Engineer: Which surface of the target does the binder cover?

Analyst: The target is an SRPBCC domain-containing protein from Caulobacteraceae. The binder covers a stretch of helix, a largely greasy loop between strands, and the edge of another loop. All structures and binding effects here are computed, not measured.

Engineer: The target sequence is: MAFRVEYRIGIKATSDAIWEVLSDLEFWGTWNPIHPKASGKIGIGQPLALRETIPGLPERDFNATVVEWVPRQQLIWAEKRGFMSRSVRYFEIEELDPGSCIFAIGEIFEGALGEVEGKRTKRVRKAAFEQLAEALRAKVEA

The starting minibinder, 80 residues long, is: MDEVVLEFSMPKEDALEILKELARYPELRDYVNKIIRKVEENGDDVVEAIKLTSKEVGLPLKDLKDFASFLKNYFEEAKR

The predicted pose of the binder on its target:
Amino acid sequence: MAFRVEYRIGIKATSDAIWEVLSDLEFWGTWNPIHPKASGKIGIGQPLALRETIPGLPERDFNATVVEWVPRQQLIWAEKRGFMSRSVRYFEIEELDPGSCIFAIGEIFEGALGEVEGKRTKRVRKAAFEQLAEALRAKVEA
Amino acid sequence: MDEVVLEFSMPKEDALEILKELARYPELRDYVNKIIRKVEENGDDVVEAIKLTSKEVGLPLKDLKDFASFLKNYFEEAKR
Repeated sequence: MAFRVEYRIGIKATSDAIWEVLSDLEFWGTWNPIHPKASGKIGIGQPLALRETIPGLPERDFNATVVEWVPRQQLIWAEKRGFMSRSVRYFEIEELDPGSCIFAIGEIFEGALGEVEGKRTKRVRKAAFEQLAEALRAKVEA
Repeated sequence: MDEVVLEFSMPKEDALEILKELARYPELRDYVNKIIRKVEENGDDVVEAIKLTSKEVGLPLKDLKDFASFLKNYFEEAKR
């Protein structure tokens, strides 16, 4: 049982350029409107520490675990949110041609309480994902 | 449980409304219905009903606190 929120955008940049910005967690605060603070090491099983600021939701600090990553293609982390509440956040880069990619950001809410939260907050979370994706595009296309 | 402070302030009717919505989920149904019965049939306070039910089903303290926090946040978000 799961609930998904996702936003996708075309970016006129190489997958290398997008990945360079995306994978540099300590500099997320300079461009990333929904994660003003991020730290940790990208590696399977490694903890990440993040701050989340989504308009319409309370600001929070949380820890996540990297569950998959592939340079220039994907970063996936899992979060234990609480009782019967988990989520998986993913960032994906699909290179169509040199200098032309599709970037996706999404989150899968799992568990009964996770699904309830995801469904109730879908609109503001999708808007936040759009803001992140647009900021990333602006950063790498400049 | 006596040593745990649950920050939970919610009118009984609002708590019951949320609990009944959660009872629609199969994995929560038995747990939540036990809570509802204690509040409606025994007149128990919502927090006490949660504590009692959690003890009955062997829910770890961490999960009890998570559930109570979820209900509080659900109610506070519904007020906006």

How do they meet?

Analyst: Binder L22, Y25, E27 and L28 lie over target M84, A112, L113 and V116. Binder L59, D63, D66 and F67 surround target F83, while binder F70 and Y74 follow the target helix toward R120. Each round is compared with the best design so far, the reference.

Engineer: Does P26T/D66L/Y74D/E77K hurt or help binding?

Analyst: It hurts badly, by prediction, and no reliable complex emerges. Binder D66 hydrogen-bonds to the backbone of target F83, which a leucine side chain cannot do, and Y74D removes a ring from target V116 and R120. Either could matter.

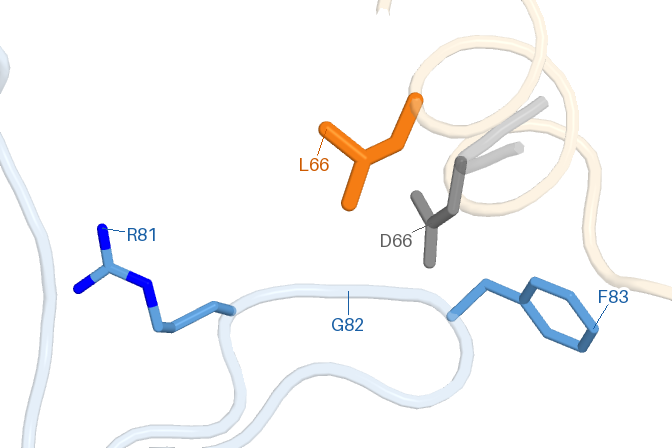
D66L beside target R81, G82 and F83, with the old side chain gray, the new orange and the target blue. In every panel, a dashed line is a polar contact in that particular model; a bond that most other predictions lack is treated as absent in the text.

Engineer: Does Y25E/A78P make it bind better?

Analyst: No, predicted binding is far worse, with the placement uncertain. Glutamate brings charge where binder Y25 covers nonpolar target A112 and V116, and proline may disrupt the binder's fourth helix near target R120.

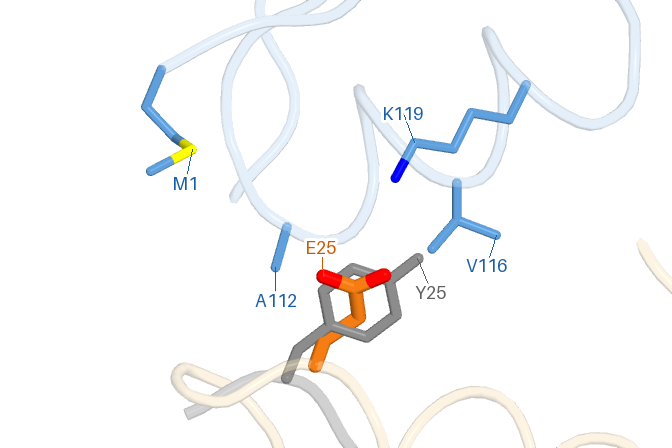
Y25E near target A112, V116 and K119.

Engineer: How does L22M/E27I/L59V/D66W change binding?

Analyst: It sharply erodes predicted binding. All these positions touch the target, including binder L22 at target L113 and binder L59 at target F83. The replacements are hydrophobic, yet no dependable arrangement appears, so greasiness alone seems insufficient.

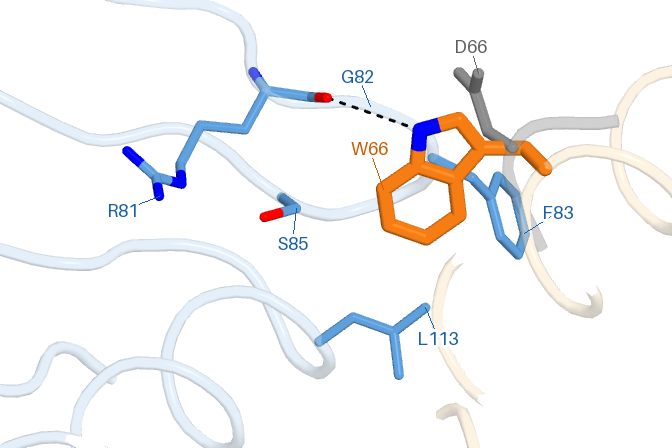
D66W beside target R81, G82, F83, S85 and L113.

Engineer: Is Y25R/L59F/E77M worth synthesizing for tighter binding?

Analyst: No, it is expected to bind far worse and has no trustworthy docking. Arginine puts charge by target A112 and V116, and phenylalanine may be too bulky where binder L59 meets target F83.

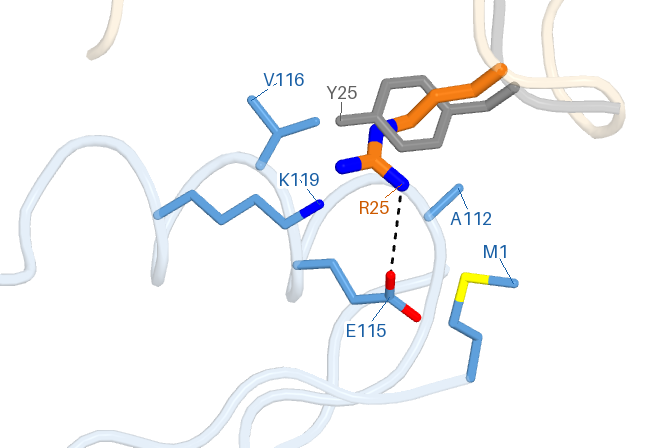
Y25R near target A112, E115, V116 and K119.

Engineer: Would P26F/F70V/Y74I be a stronger or weaker candidate?

Analyst: Much weaker, the prediction suggests, with no settled binding position. Binder F70 and Y74 cover target L113, V116 and R120. Their replacements are smaller and beta-branched, which may cost both coverage and helix stability.

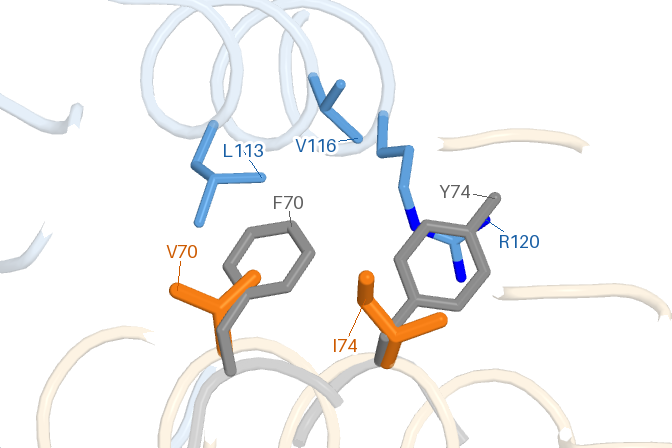
Y74I and F70V overlaid on the reference pose, by target L113, V116 and R120.

Engineer: How would you describe the impact of L22R/L59N?

Analyst: Strongly negative, as modelled, leaving the complex uncertain. The binder's leucines touch target L113 and F83, and charged or polar replacements probably suit those oily partners poorly.

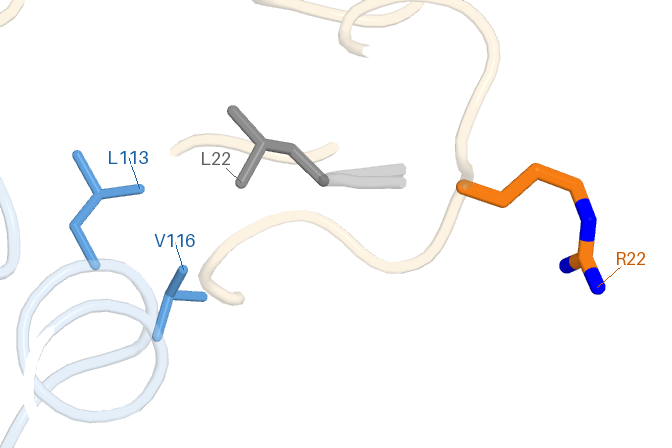
L22R overlaid on the reference pose, by target L113 and V116.

Engineer: Does Y25Q/Y74W help or hurt?

Analyst: It helps predicted binding and becomes the reference. Binder Q25 keeps contact with target V116 but leaves A112, W74 takes over against target V116 and R120, and binder E77 now rests on target P58. The broader indole may cover the valine and the arginine's stem better, though the two edits cannot be separated.

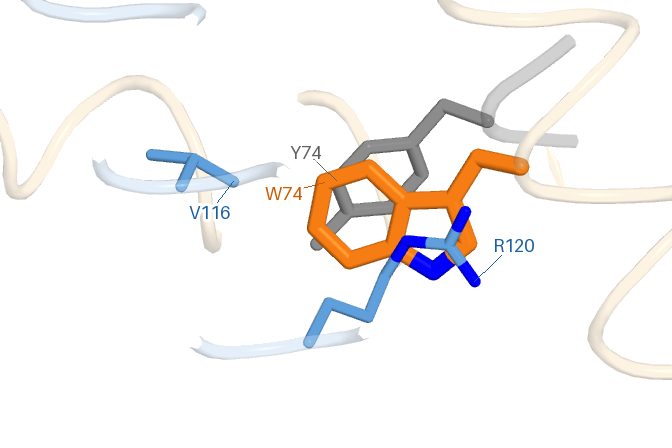
Y74W against target V116 and R120.

Engineer: Does L28F/D66F/F67L/E77Q improve binding?

Analyst: No, computed binding falls steeply. Binder F28 adds target F83, and F66 trades a backbone hydrogen bond for wider contact from target R81 to S85, plus L113. But binder L67 loses target F83 and only grazes L113, while Q77 shifts from target P58 to L57 and gives up the salt bridge to R120. The losses may outweigh the gains.

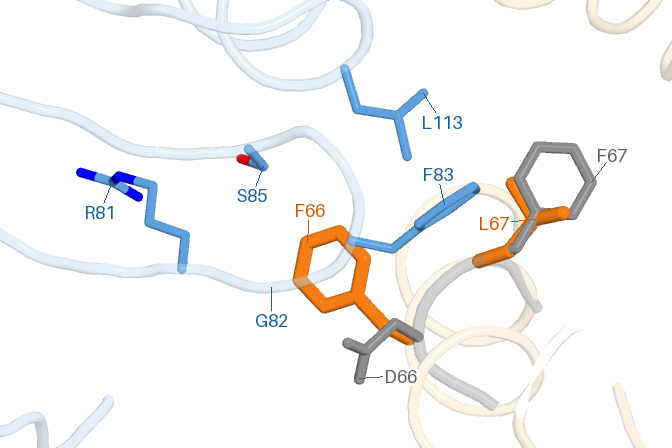
D66F and F67L by target R81, G82, F83, S85 and L113.

Engineer: What does E27L/F67H do to binding?

Analyst: It erodes it severely in the prediction, and no credible pose remains. Binder E27 lies against target M84 and A112, and F67 against target F83. Histidine keeps a ring but may be too polar there.

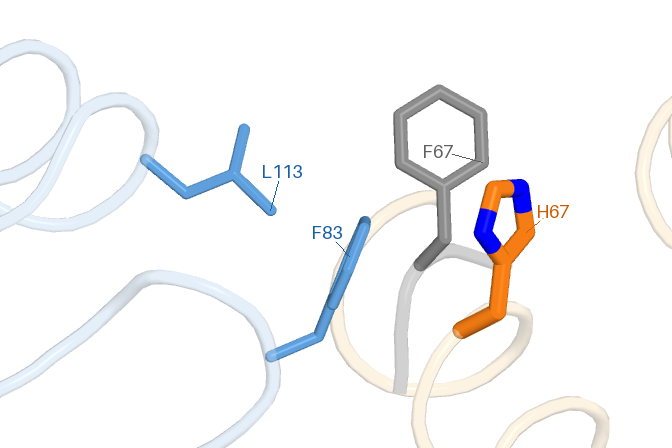
F67H overlaid on the reference pose, by target F83 and L113.

Engineer: Is R24K/R37E/K65I worth making?

Analyst: Probably not; predicted binding looks about the same, so the reference stays. None of these binder positions holds a lasting target contact before or after, which may explain why even a charge reversal is tolerated.

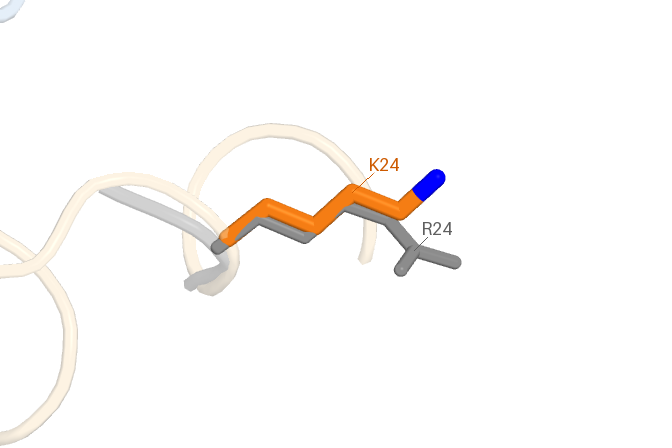
R24K, with no target residue close enough to draw.

Engineer: Is L22F/L59M/D63T/F67E a stronger or weaker candidate?

Analyst: Far weaker, it seems from the prediction, which cannot place it reliably. Binder L22 touches target V116 in the reference, and the other positions surround target F83. Swapping binder F67 for a carboxylate beside that ring is a plausible cause.

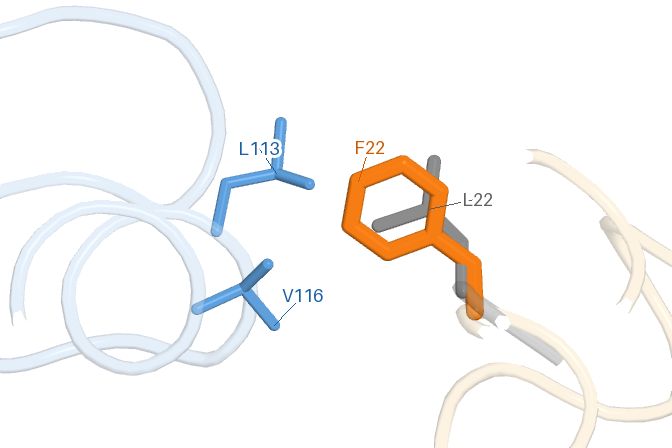
L22F overlaid on the reference pose, by target L113 and V116.

Engineer: What is the impact of F67M/E77I?

Analyst: Very negative, most likely, and the predicted docking is doubtful. Methionine lacks the flat ring that binder F67 offers target F83. Isoleucine cannot reproduce the salt bridge from binder E77 to target R120.

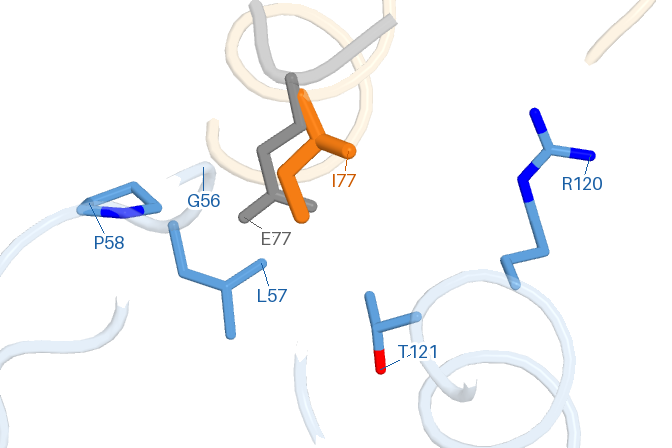
E77I near target G56, L57, P58, R120 and T121.

Engineer: Does E27Q/D30P/W74L hurt or help?

Analyst: It is predicted to hurt greatly, with no convincing complex. Leucine offers target V116 and R120 less surface than binder W74. Proline may also distort the binder's second helix, which presents E27 and L28 to target M84 and A112.

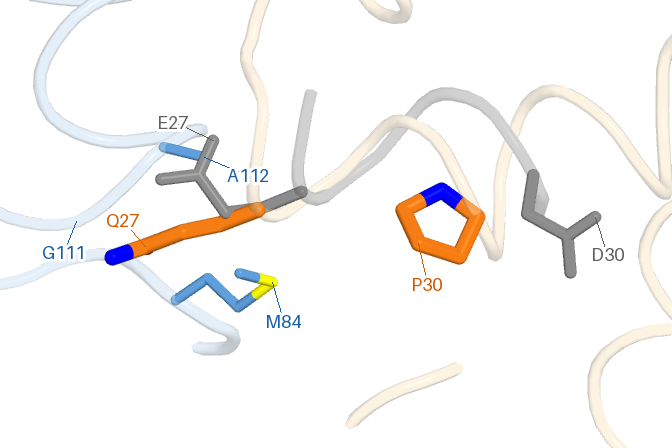
E27Q and D30P near target M84, G111 and A112.

Engineer: Does D44L/L61V/L71V/K79R make it bind better?

Analyst: Yes, predicted binding goes up, and all four edits enter the reference. None of these binder positions touches the target consistently, before or after, so contacts don't explain the gain.

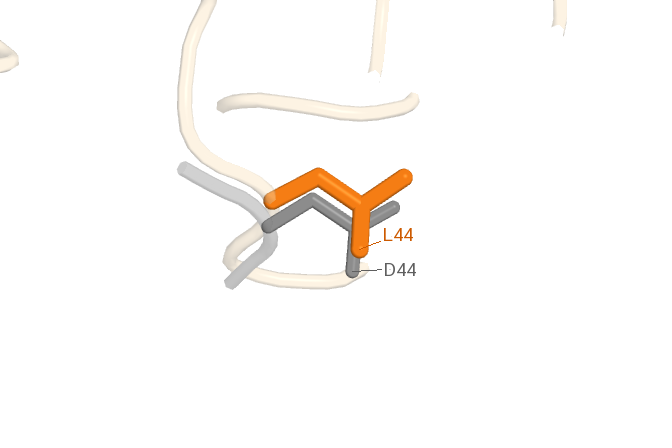
D44L, with no target residue near enough to show.

Engineer: How does L6M/A15S/Q25Y/V47I change binding?

Analyst: It lowers predicted binding. Binder Y25 touches target V116 just as Q25 does, the other positions have no regular target contact, and binder E77 loses target P58. That loss may contribute, but the tyrosine cannot be singled out.

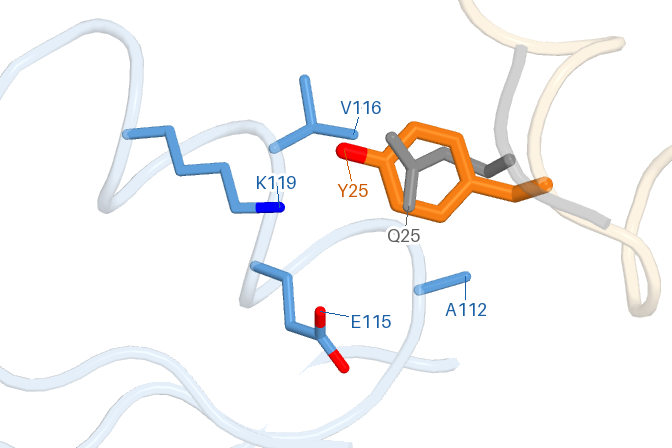
Q25Y near target A112, E115, V116 and K119.

Engineer: Is E3G/L52K/S69N/F75Y worth synthesizing?

Analyst: Yes, likely worth it: predicted binding improves, and it becomes the reference. Neither the old nor the new side chains keep contact with the target. An effect through the binder's fold is possible, but the contacts give no reason.

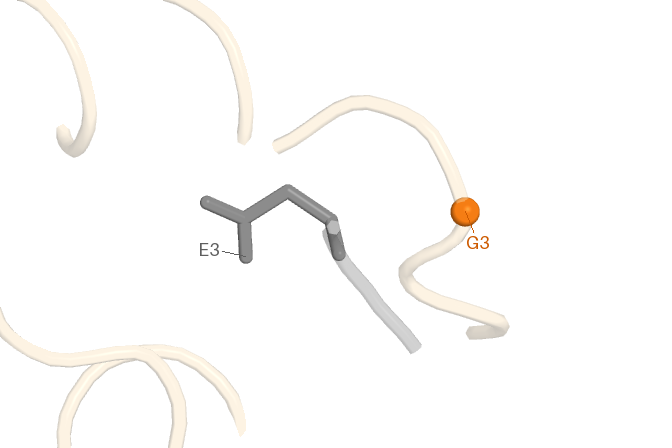
E3G with the old binder overlaid on the new pose and no target residue within drawing range.

Engineer: Would F67W/F70L/E77Q/R80P be stronger or weaker?

Analyst: Much weaker, as computed, and its pose is unreliable. In the reference, binder F67 and F70 touch target L113, E77 pairs with target R120, and binder R80 hydrogen-bonds to the backbone of target L57. Disturbing all these together may be too much.

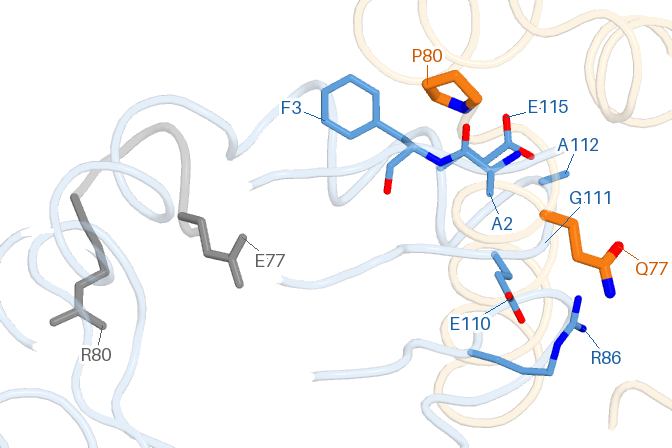
E77Q and R80P overlaid on the reference pose, with target F3, R86, E110, A112 and E115 among the residues drawn.

Engineer: And the impact of D66F/F70S/E77Q?

Analyst: Positive, according to the prediction, making it the new reference. Binder F66 exchanges its backbone hydrogen bond for contact with target R81, G82, F83, S85 and L113. Binder S70 only brushes target L113, where F70 also covered V116 and E117. Binder Q77 hydrogen-bonds to the backbone of target R120 and touches T121, while binder E21 takes up a salt bridge with R120.

D66F and E77Q also appear in the unsuccessful L28F/D66F/F67L/E77Q, so context seems to matter. Here binder L28 and F67 are kept, and the small serine may leave room for the new ring.

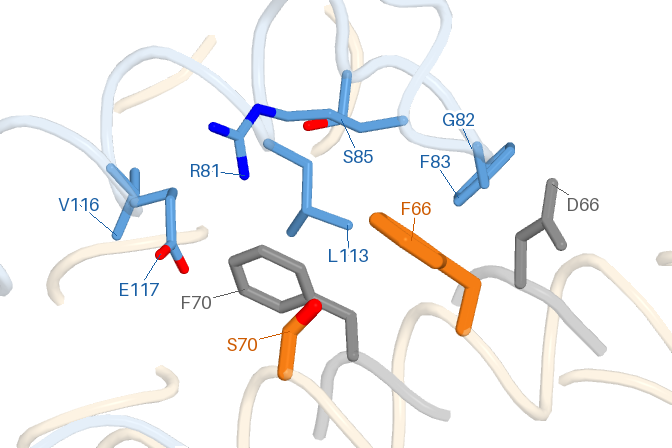
D66F and F70S by target R81, G82, F83, S85, L113, V116 and E117.

Engineer: Which design is best overall?

Analyst: That one, with a confidently modelled interface and far better predicted binding than the start. It combines Y25Q/Y74W, D44L/L61V/L71V/K79R, E3G/L52K/S69N/F75Y and D66F/F70S/E77Q.

Its sequence is: MDGVVLEFSMPKEDALEILKELARQPELRDYVNKIIRKVEENGLDVVEAIKKTSKEVGLPVKDLKFFANSVKNWYEQARR

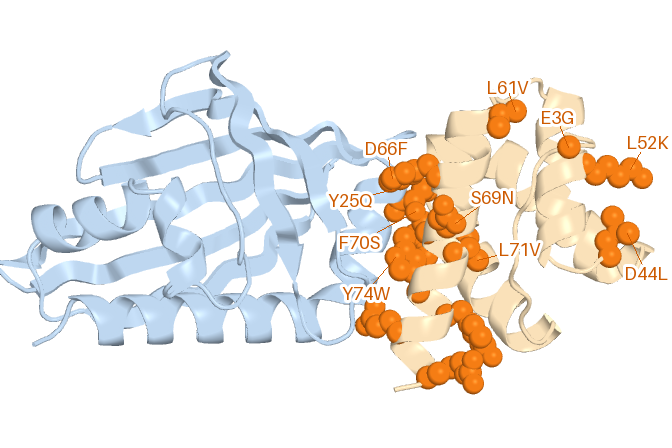
The final complex, with the target pale blue, the binder pale orange and side chains that differ from the start as orange spheres.

Engineer: So what does this target want from a binder?

Analyst: The predictions favor hydrophobic cover over target F83 and L113, supplied by binder L28, F66 and F67, with L59 and D63 also flanking F83. Along target M84, A112 and V116, they favor binder L22, E27 and a neutral Q25. At binder position 74 they favor a large aromatic: tryptophan spans target L113, V116 and R120 and hydrogen-bonds to E117.

Polar partners finish the edge. Binder E17 and E21 form salt bridges with target R120, Q77 meets its backbone, and binder N73 touches target P58. Binder position 70 can be small, at least alongside F66 and Q77.

The predictions argue against replacing binder L22, E27, L59 or F67, putting charge at 25, losing the ring at 74, or adding prolines to helices. Every variant doing so fares far worse, though each carries several edits, so these are patterns rather than isolated effects.